The target is a DUF4783 domain-containing protein from Crocinitomicaceae bacterium TMED16: MKVVLFYFQFLLLGTFFSGDLPYNEIAAAFEKNDATSVISYCENPVLLVVDGTEGIYNHAQASMVLMEFFKHHPGGDFDYEFQGKEEDDDIFSAARYVTETESLSVQLSFSTELSNKIQSIQIRN

The starting binder is a nanobody, numbered sequentially along its chain: QVQLQESGGGLVQAGGSLRLSCAASGQTSSVNSMGWFRQAPGKEREFVALIILSSGETYYADSVQGRFTISRDNAETTVYLQMNSLKPEDTAVYYCAAIEINLGSRAGFKYYWGQGTQVTVSS

Predicted starting complex, target first:
């Protein structure tokens, strides 16, 4: 009974919190190397800076770019260093994507003007 | 600063065509790409088409692919949206957008928006 009640209340509260960004879902998508899922949380178009490539892409091209990134950097763990809110402009968050051989810095910027979706992903050594 | 001026909107019957124009002025040398977004009443602003100014590469939303064509004037920072086979669901305010990449900022870019031009497609 207690578990069912918590689950029901969580579903109702979760569906009405406009400020809750899908941080866990994004992290899971990175760890699954699921480029299409990561890009599904992004604006269309989205800025990508990955593997020495930088550009503004629609979802189809952005998925291809990120898929190539995962081919070169498979199986990493994704850990947030912080999940922040920047006033006035955008919401900024930082994470590490850590494989057996490397640790990459990941910066996510979320748009507050359009729909609270990822407007840029920047991955750097 | 970049200023955008749209033109070419209007009323058209379904199946018809319109051509939108957007002229950019100001500090346009920093603009990476230009495009079109639209907003129907009660809906969020949505992506329509984008052109990368340096390469001429184009991108389209699925809902307009094959019906709309974005193009540019190489001599001026002006982009066009040729809209063919218009449907009532294309009715919206169409906004020109310019995108400046700024990797020194946390966002990595900045949008500039026009004031919008109304497109109404009647059945």
């Amino acid at each position: 009974m207690k578990v069912v009640l918590f689950y029901f209340q969580f579903l109702l509260l979760g569906t009405f919190f406009s400020g809750d960004l899908p941080y866990n879902e994004i992290a899971a998508a990175f760890e699954k190397n699921d480029a299409t899922s990561v890009i599904s949380y992004c604006e269309n178009p989205v800025l990508l800076v990955v593997d020495g490539t930088e550009g503004i892409y629609n979802h189809a091209q952005a998925s291809m770019v990120l898929m190539e990134f995962f081919k070169h950097h498979p199986g990493g763990d994704f850990d947030y260093e912080f999940q922040g809110k920047e006033e006035d402009d955008d919401i900024f968050s930082a994470a590490r994507y850590v494989t057996e051989t490397e640790s990459l810095s990941v910066q996510l910027s979320f748009s507050t003007e359009l729909s609270n979706k990822i407007q840029s992903i920047q991955i750097r050594n | 600063q970049v200023q955008l001026q749209e033109s070419g909107g209007g009323l058209v019957q379904a199946g018809g065509s319109l051509r939108l124009s957007c002229a950019a002025s100001g500090q346009t040398s920093s603009v990476n790409s230009m495009g079109w977004f639209r907003q129907a009443p009660g809906k969020e602003r949505e992506f329509v088409a984008l052109i990368i100014l340096s390469s001429g590469e184009t991108y389209y939303a699925d809902s307009v692919q094959g019906r709309f064509t974005i193009s540019r004037d190489n001599a001026e920072t002006t982009v066009y949206l040729q809209m063919n086979s218009l449907k009532p669901e294309d009715t919206a305010v169409y906004y020109c957008a310019a995108i400046e990449i700024n990797l020194g900022s946390r966002a990595g870019f900045k949008y500039y928006w026009g004031q919008g031009t109304q497109v109404t497609v009647s059945s």

All structures, and the effect of every sequence change, are inferred from computed predictions rather than measured.

Q: After R106G+F109V, does predicted binding go down?

A: Yes, it goes down, and the starting design remains the parent. In the binder's CDR3 loop, Arg106 lies against target Phe92, and Phe109 against target Leu47, Gln119 and Ser120. With both shortened, the binder cannot be placed reliably, perhaps because too much contact surface is gone.

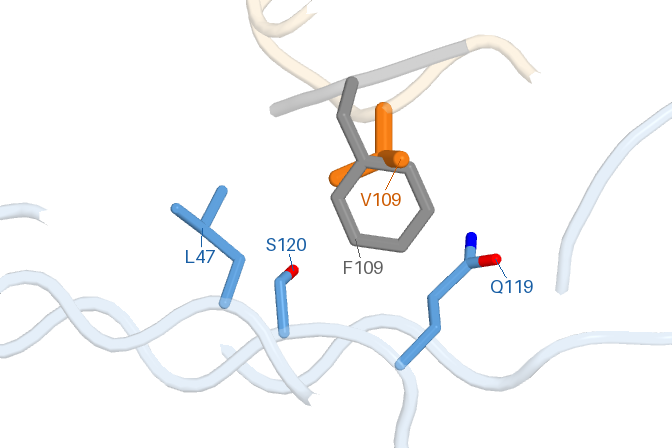
F109V is overlaid on the parent's pose near target Leu47, Gln119 and Ser120, with the old side chain gray, the new one orange and target residues blue. These views use one predicted model apiece and draw its polar contacts as dashes; the description keeps to bonds found in a majority of the models.

Q: What does Y59Q do to predicted binding?

A: It strengthens it greatly, and this variant becomes the parent. In CDR2, Tyr59 rests on target Asn58 and Gln61, whereas Gln59 hydrogen-bonds to the backbone of target Ile56 and Asn58. A slimmer, more flexible side chain seems to fit here better than the ring.

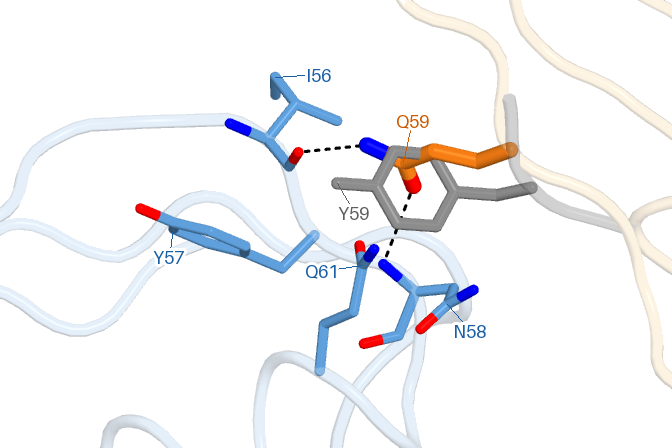
Y59Q is shown beside target Ile56, Tyr57, Asn58 and Gln61.

Q: Would the binder be expected to bind better or worse after R106N+Y111K?

A: Worse, apparently, so the parent stays. Asn106 still meets target Phe92 and adds hydrogen bonds to Glu87 and Gln107. In CDR3, Lys111 trades the tyrosine's packing against target Leu114 for a salt bridge with Glu43. The new polar contacts may not repay the loss of the larger side chains.

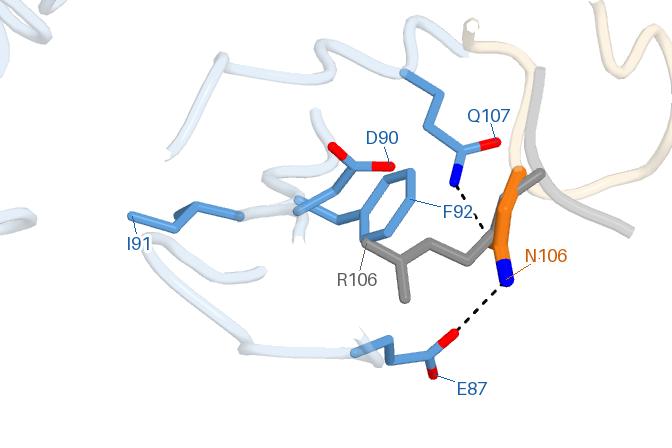
R106N is shown among target Glu87, Phe92 and Gln107.

Q: After S105G+R106G+G108E, does modelled binding fall?

A: Yes, it falls, and none is kept. Binder position 105 only grazes target Gln107 either way, but Gly106 gives up target Phe92, and Glu108 brings a negative charge near target Asp90. Lost packing, repulsion and a floppier CDR3 could each contribute.

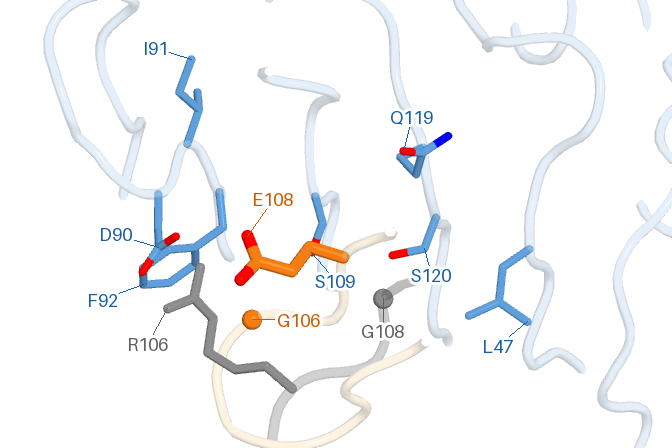
R106G and G108E are shown near target Asp90, Phe92 and Ser109.

Q: What does R106N+F109R do to predicted binding?

A: It weakens it sharply, so the parent stands. Asn106 still touches target Phe92. Arg109 gains a salt bridge with target Glu43 and a hydrogen bond to the Pro45 backbone, but abandons Leu47 and Ile56, which the phenylalanine covers. Uncovering that hydrophobic patch is a plausible cost, though this round cannot separate the two replacements.

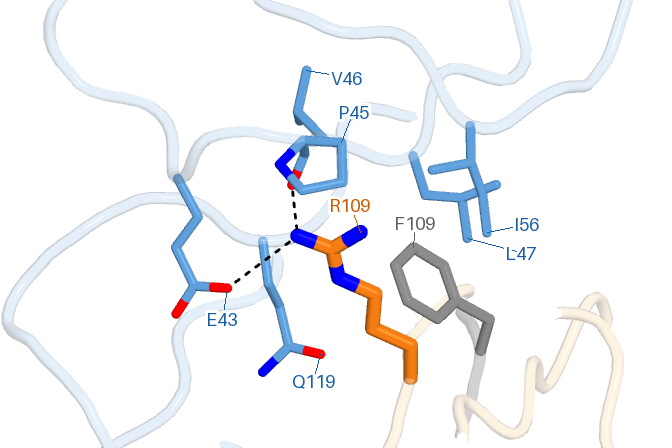
F109R is shown with target Glu43, Pro45, Leu47 and Ile56.

Q: Should we expect better or worse binding after L103F+G108D?

A: Better, by prediction, and both enter the parent. In CDR3, Leu103 only brushes the target, while the larger Phe103 settles against target Val49 and Glu54. Asp108 hydrogen-bonds to target Ser109 and Gln119, although it sits near the like charge of Asp90. Either replacement, or both, could supply the gain.

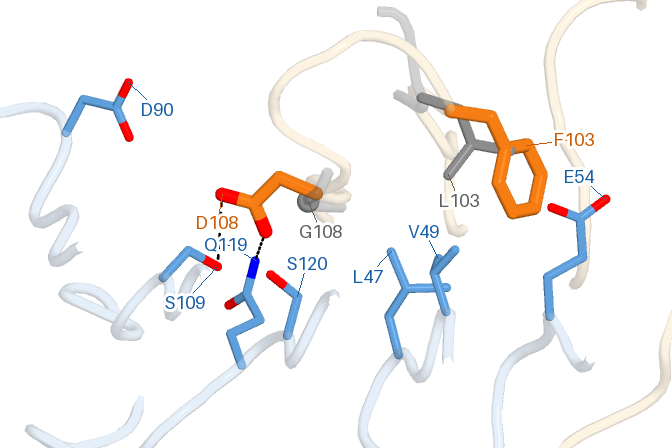
L103F and G108D are shown with target Val49, Glu54, Asp90, Ser109 and Gln119.

Q: After E100T+F109L, does computed binding drop?

A: Yes, it drops, and the parent is unchanged. Binder position 100 has no lasting target contact either way, and Leu109 keeps the phenylalanine's partners, so local contacts do not explain the result. Farther off, binder Phe37, Phe47 and Gln59 lose contacts with target Pro45, Asn44 and Ile56, respectively.

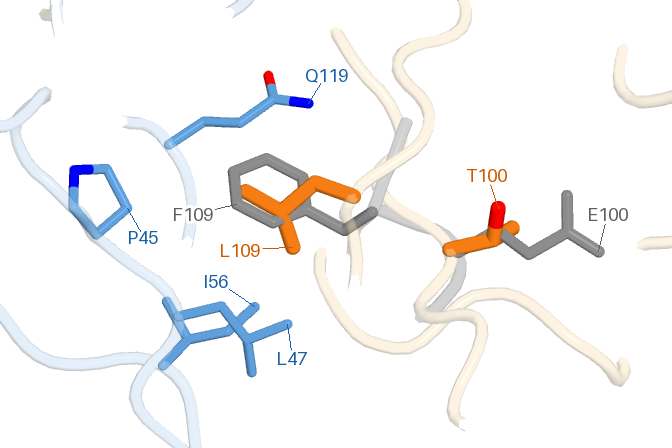
E100T and F109L are shown with target Pro45, Leu47, Ile56 and Gln119.

Q: What does R106S do to predicted binding?

A: It weakens it greatly, so Arg106 stays. Serine loses target Phe92 and merely skims Gln107 and Gln122, while binder Phe109 slips off target Ile56. This round isolates position 106, and suggests that arginine's long chain and flat, charged tip suit the target's aromatic ring.

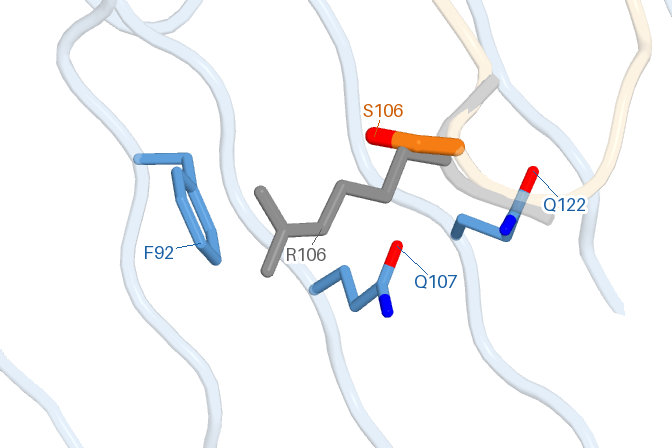
R106S is shown beside target Phe92, Gln107 and Gln122.

Q: Would modelled binding be better or worse after G104T+R106W?

A: Far worse, and both are discarded. In the parent, the Gly104 backbone hydrogen-bonds to target Arg124, and Arg106 lies on target Phe92. The variant has no dependable placement. Threonine may restrict a backbone shape that glycine allows, or tryptophan may be too bulky.

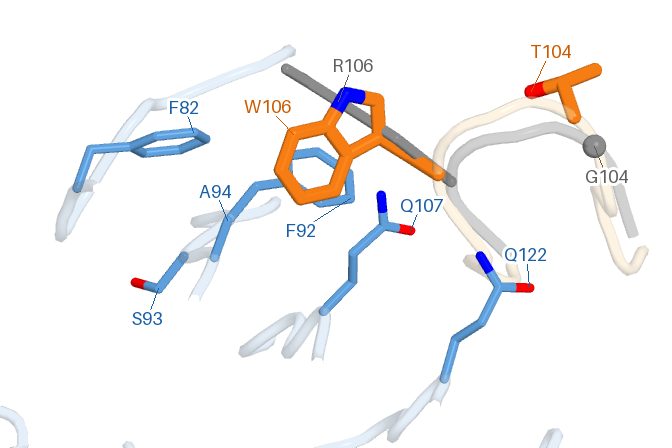
G104T and R106W are shown near target Phe82, Phe92, Gln107 and Gln122.

Q: After R106S+F109G+Y111M, does predicted binding go down?

A: Yes, a long way, and the parent stays. These replacements change the side chains that meet target Phe92, the Leu47 and Ile56 patch, and Leu114, and no trustworthy arrangement emerges. R106S is very costly alone, so the share of the other two is unknown.

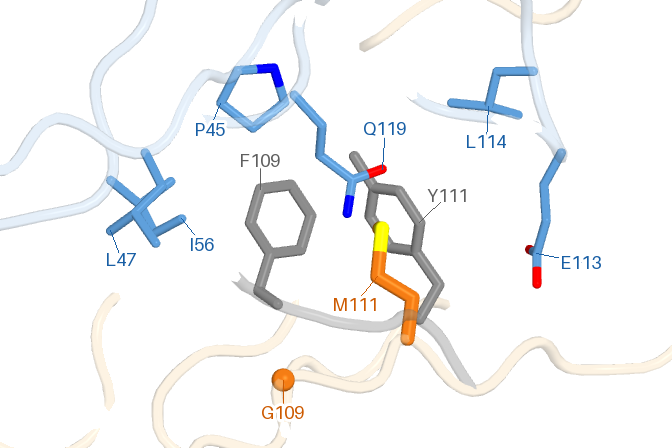
F109G and Y111M are overlaid on the parent's pose near target Leu47, Ile56, Leu114 and Gln119.

Q: What does Q59L+D108N+F109V do to computed binding?

A: It strengthens it, and all three join the parent. Leu59 gives up glutamine's hydrogen bonds but nestles against target Tyr57 and Asn58. Asn108 also loses hydrogen bonds, while removing the like charge near target Asp90. Val109 lets go of target Ile56 but keeps Leu47 and its backbone hydrogen bond to Gln119. Relief of repulsion may help, though no replacement is isolated. Valine is evidently acceptable in this setting, hinting that R106G is the trouble in the first round.

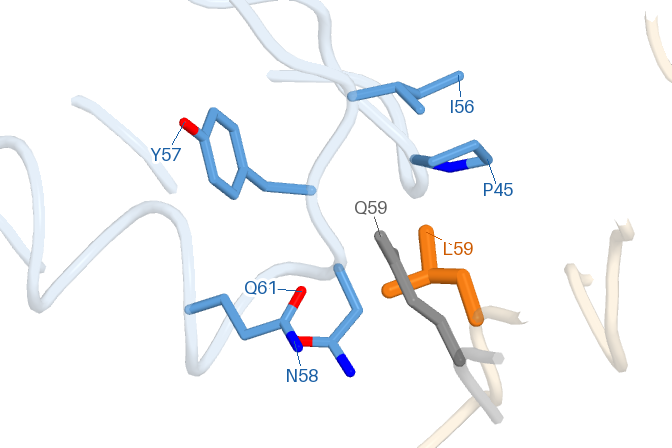
Q59L is shown beside target Ile56, Tyr57, Asn58 and Gln61.

Q: Would the binder be expected to bind better or worse after F103S+V109S?

A: Much worse, so neither is kept. Phe103 spans target Leu47, Val49, Glu54 and Gly55, whereas Ser103 meets only Glu54, albeit with a hydrogen bond. Ser109 keeps the backbone bond to target Gln119 but loses valine's packing. Both withdraw from target Leu47, probably leaving hydrophobic surface uncovered.

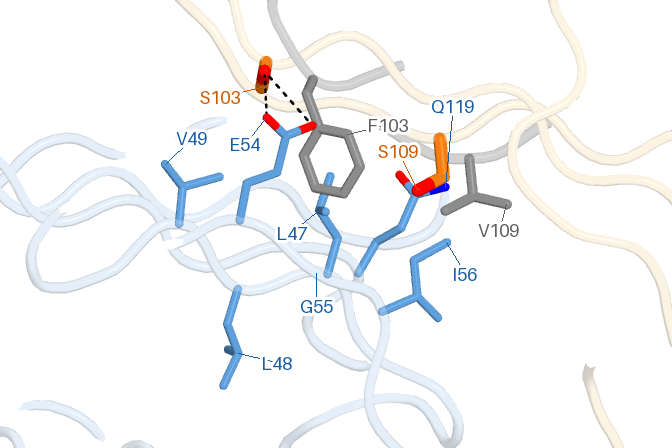
F103S and V109S are shown with target Leu47, Val49, Glu54, Gly55 and Gln119.

Q: After F103L+V109S, does modelled binding decline?

A: Yes, it declines, and the parent stands. Leu103 reaches target Leu47 and Glu54 but misses Val49 and Gly55. Ser109 swaps packing for another hydrogen bond to target Gln119, and binder Arg106 gains a salt bridge with target Asp90. The loss is smaller than in the previous round, which differs only at 103, so leucine appears to serve better there than serine.

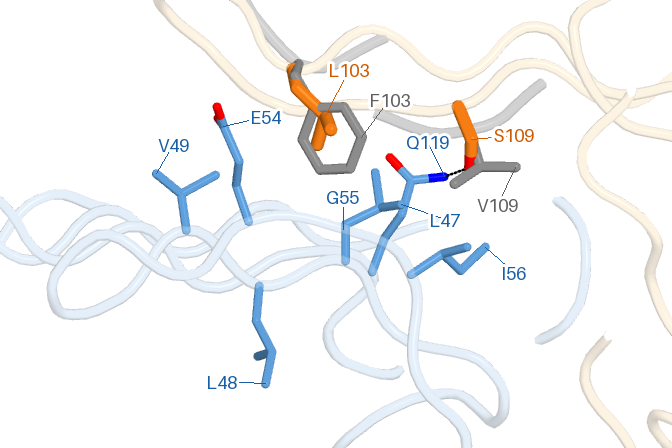
F103L and V109S are shown with target Leu47, Val49, Glu54, Gly55 and Gln119.

Q: What does F103E+S105G do to predicted binding?

A: It weakens it, and both are dropped. Glu103 retains only target Glu54 among the ring's partners, setting acid beside acid. Binder position 105 makes the same faint contacts as before, so F103E is the likelier cause, though glycine could also loosen the loop.

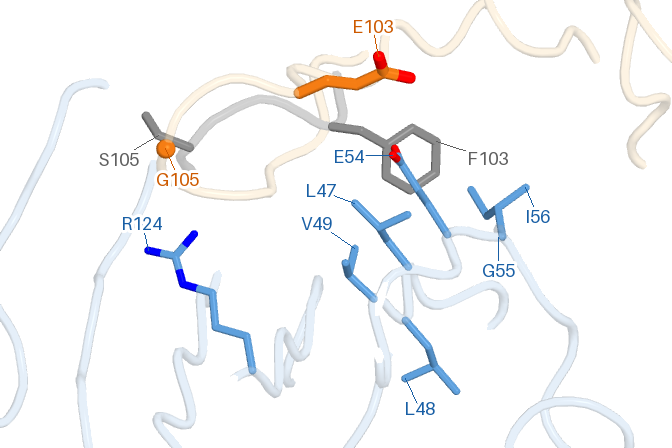
F103E and S105G are shown near target Leu47, Val49, Glu54 and Arg124.

Q: Would computed binding be better or worse after L59Y+I101S?

A: Far worse, so the parent is retained. There, Leu59 leans on target Tyr57 and Asn58, and Ile101 in CDR3 covers target Leu47 and Ile56. The variant cannot be positioned with confidence. Tyrosine has already fared poorly against glutamine at 59, and serine at 101 removes hydrophobic bulk, so both may hurt.

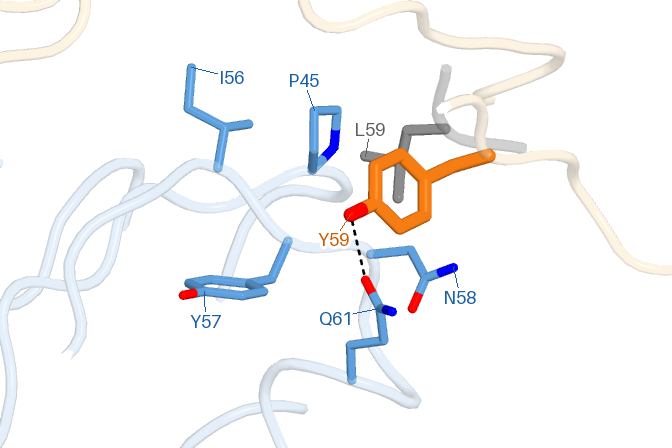
L59Y is shown beside target Ile56, Tyr57, Asn58 and Gln61.

The best design overall carries Y59L+L103F+G108N+F109V, has a confidently modelled interface, and is predicted to bind far better than the start: QVQLQESGGGLVQAGGSLRLSCAASGQTSSVNSMGWFRQAPGKEREFVALIILSSGETLYADSVQGRFTISRDNAETTVYLQMNSLKPEDTAVYYCAAIEINFGSRANVKYYWGQGTQVTVSS

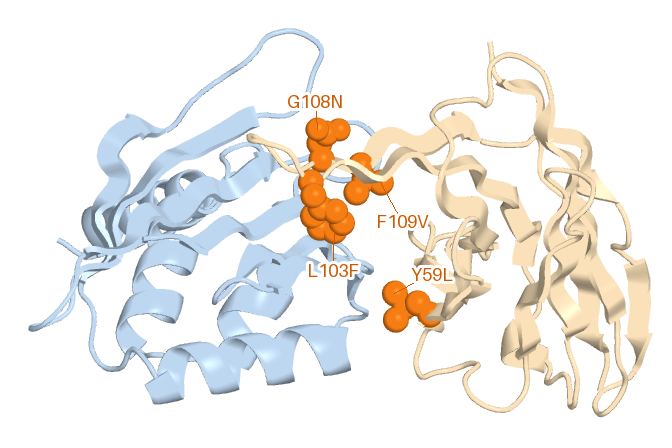
The whole final complex shows the target in pale blue and the binder in pale orange, with side chains that differ from the start as orange spheres.

For this target, the predictions favor hydrophobic cover over the strand residues Leu47, Val49 and Ile56, shared among binder Ile101, Phe103, Val109 and Leu50. They favor arginine at binder position 106, against target Phe92, since every variant that replaces it does worse. At 59 they prefer glutamine or leucine to tyrosine, and at 108 the best design has a neutral asparagine near target Asp90. Around these, binder Phe37 and Phe47 rest on target Pro45, binder Tyr111 and Trp113 rest on target Leu114, and binder Tyr60, Ala107 and Val109 supply backbone hydrogen bonds.

The predictions disfavor shortening Arg106, placing an acid against target Glu54, and putting small polar or charged side chains over the Leu47 patch, although most of that evidence comes from combined replacements. An extra hydrogen bond or salt bridge seldom appears to make up for lost hydrophobic packing on this surface.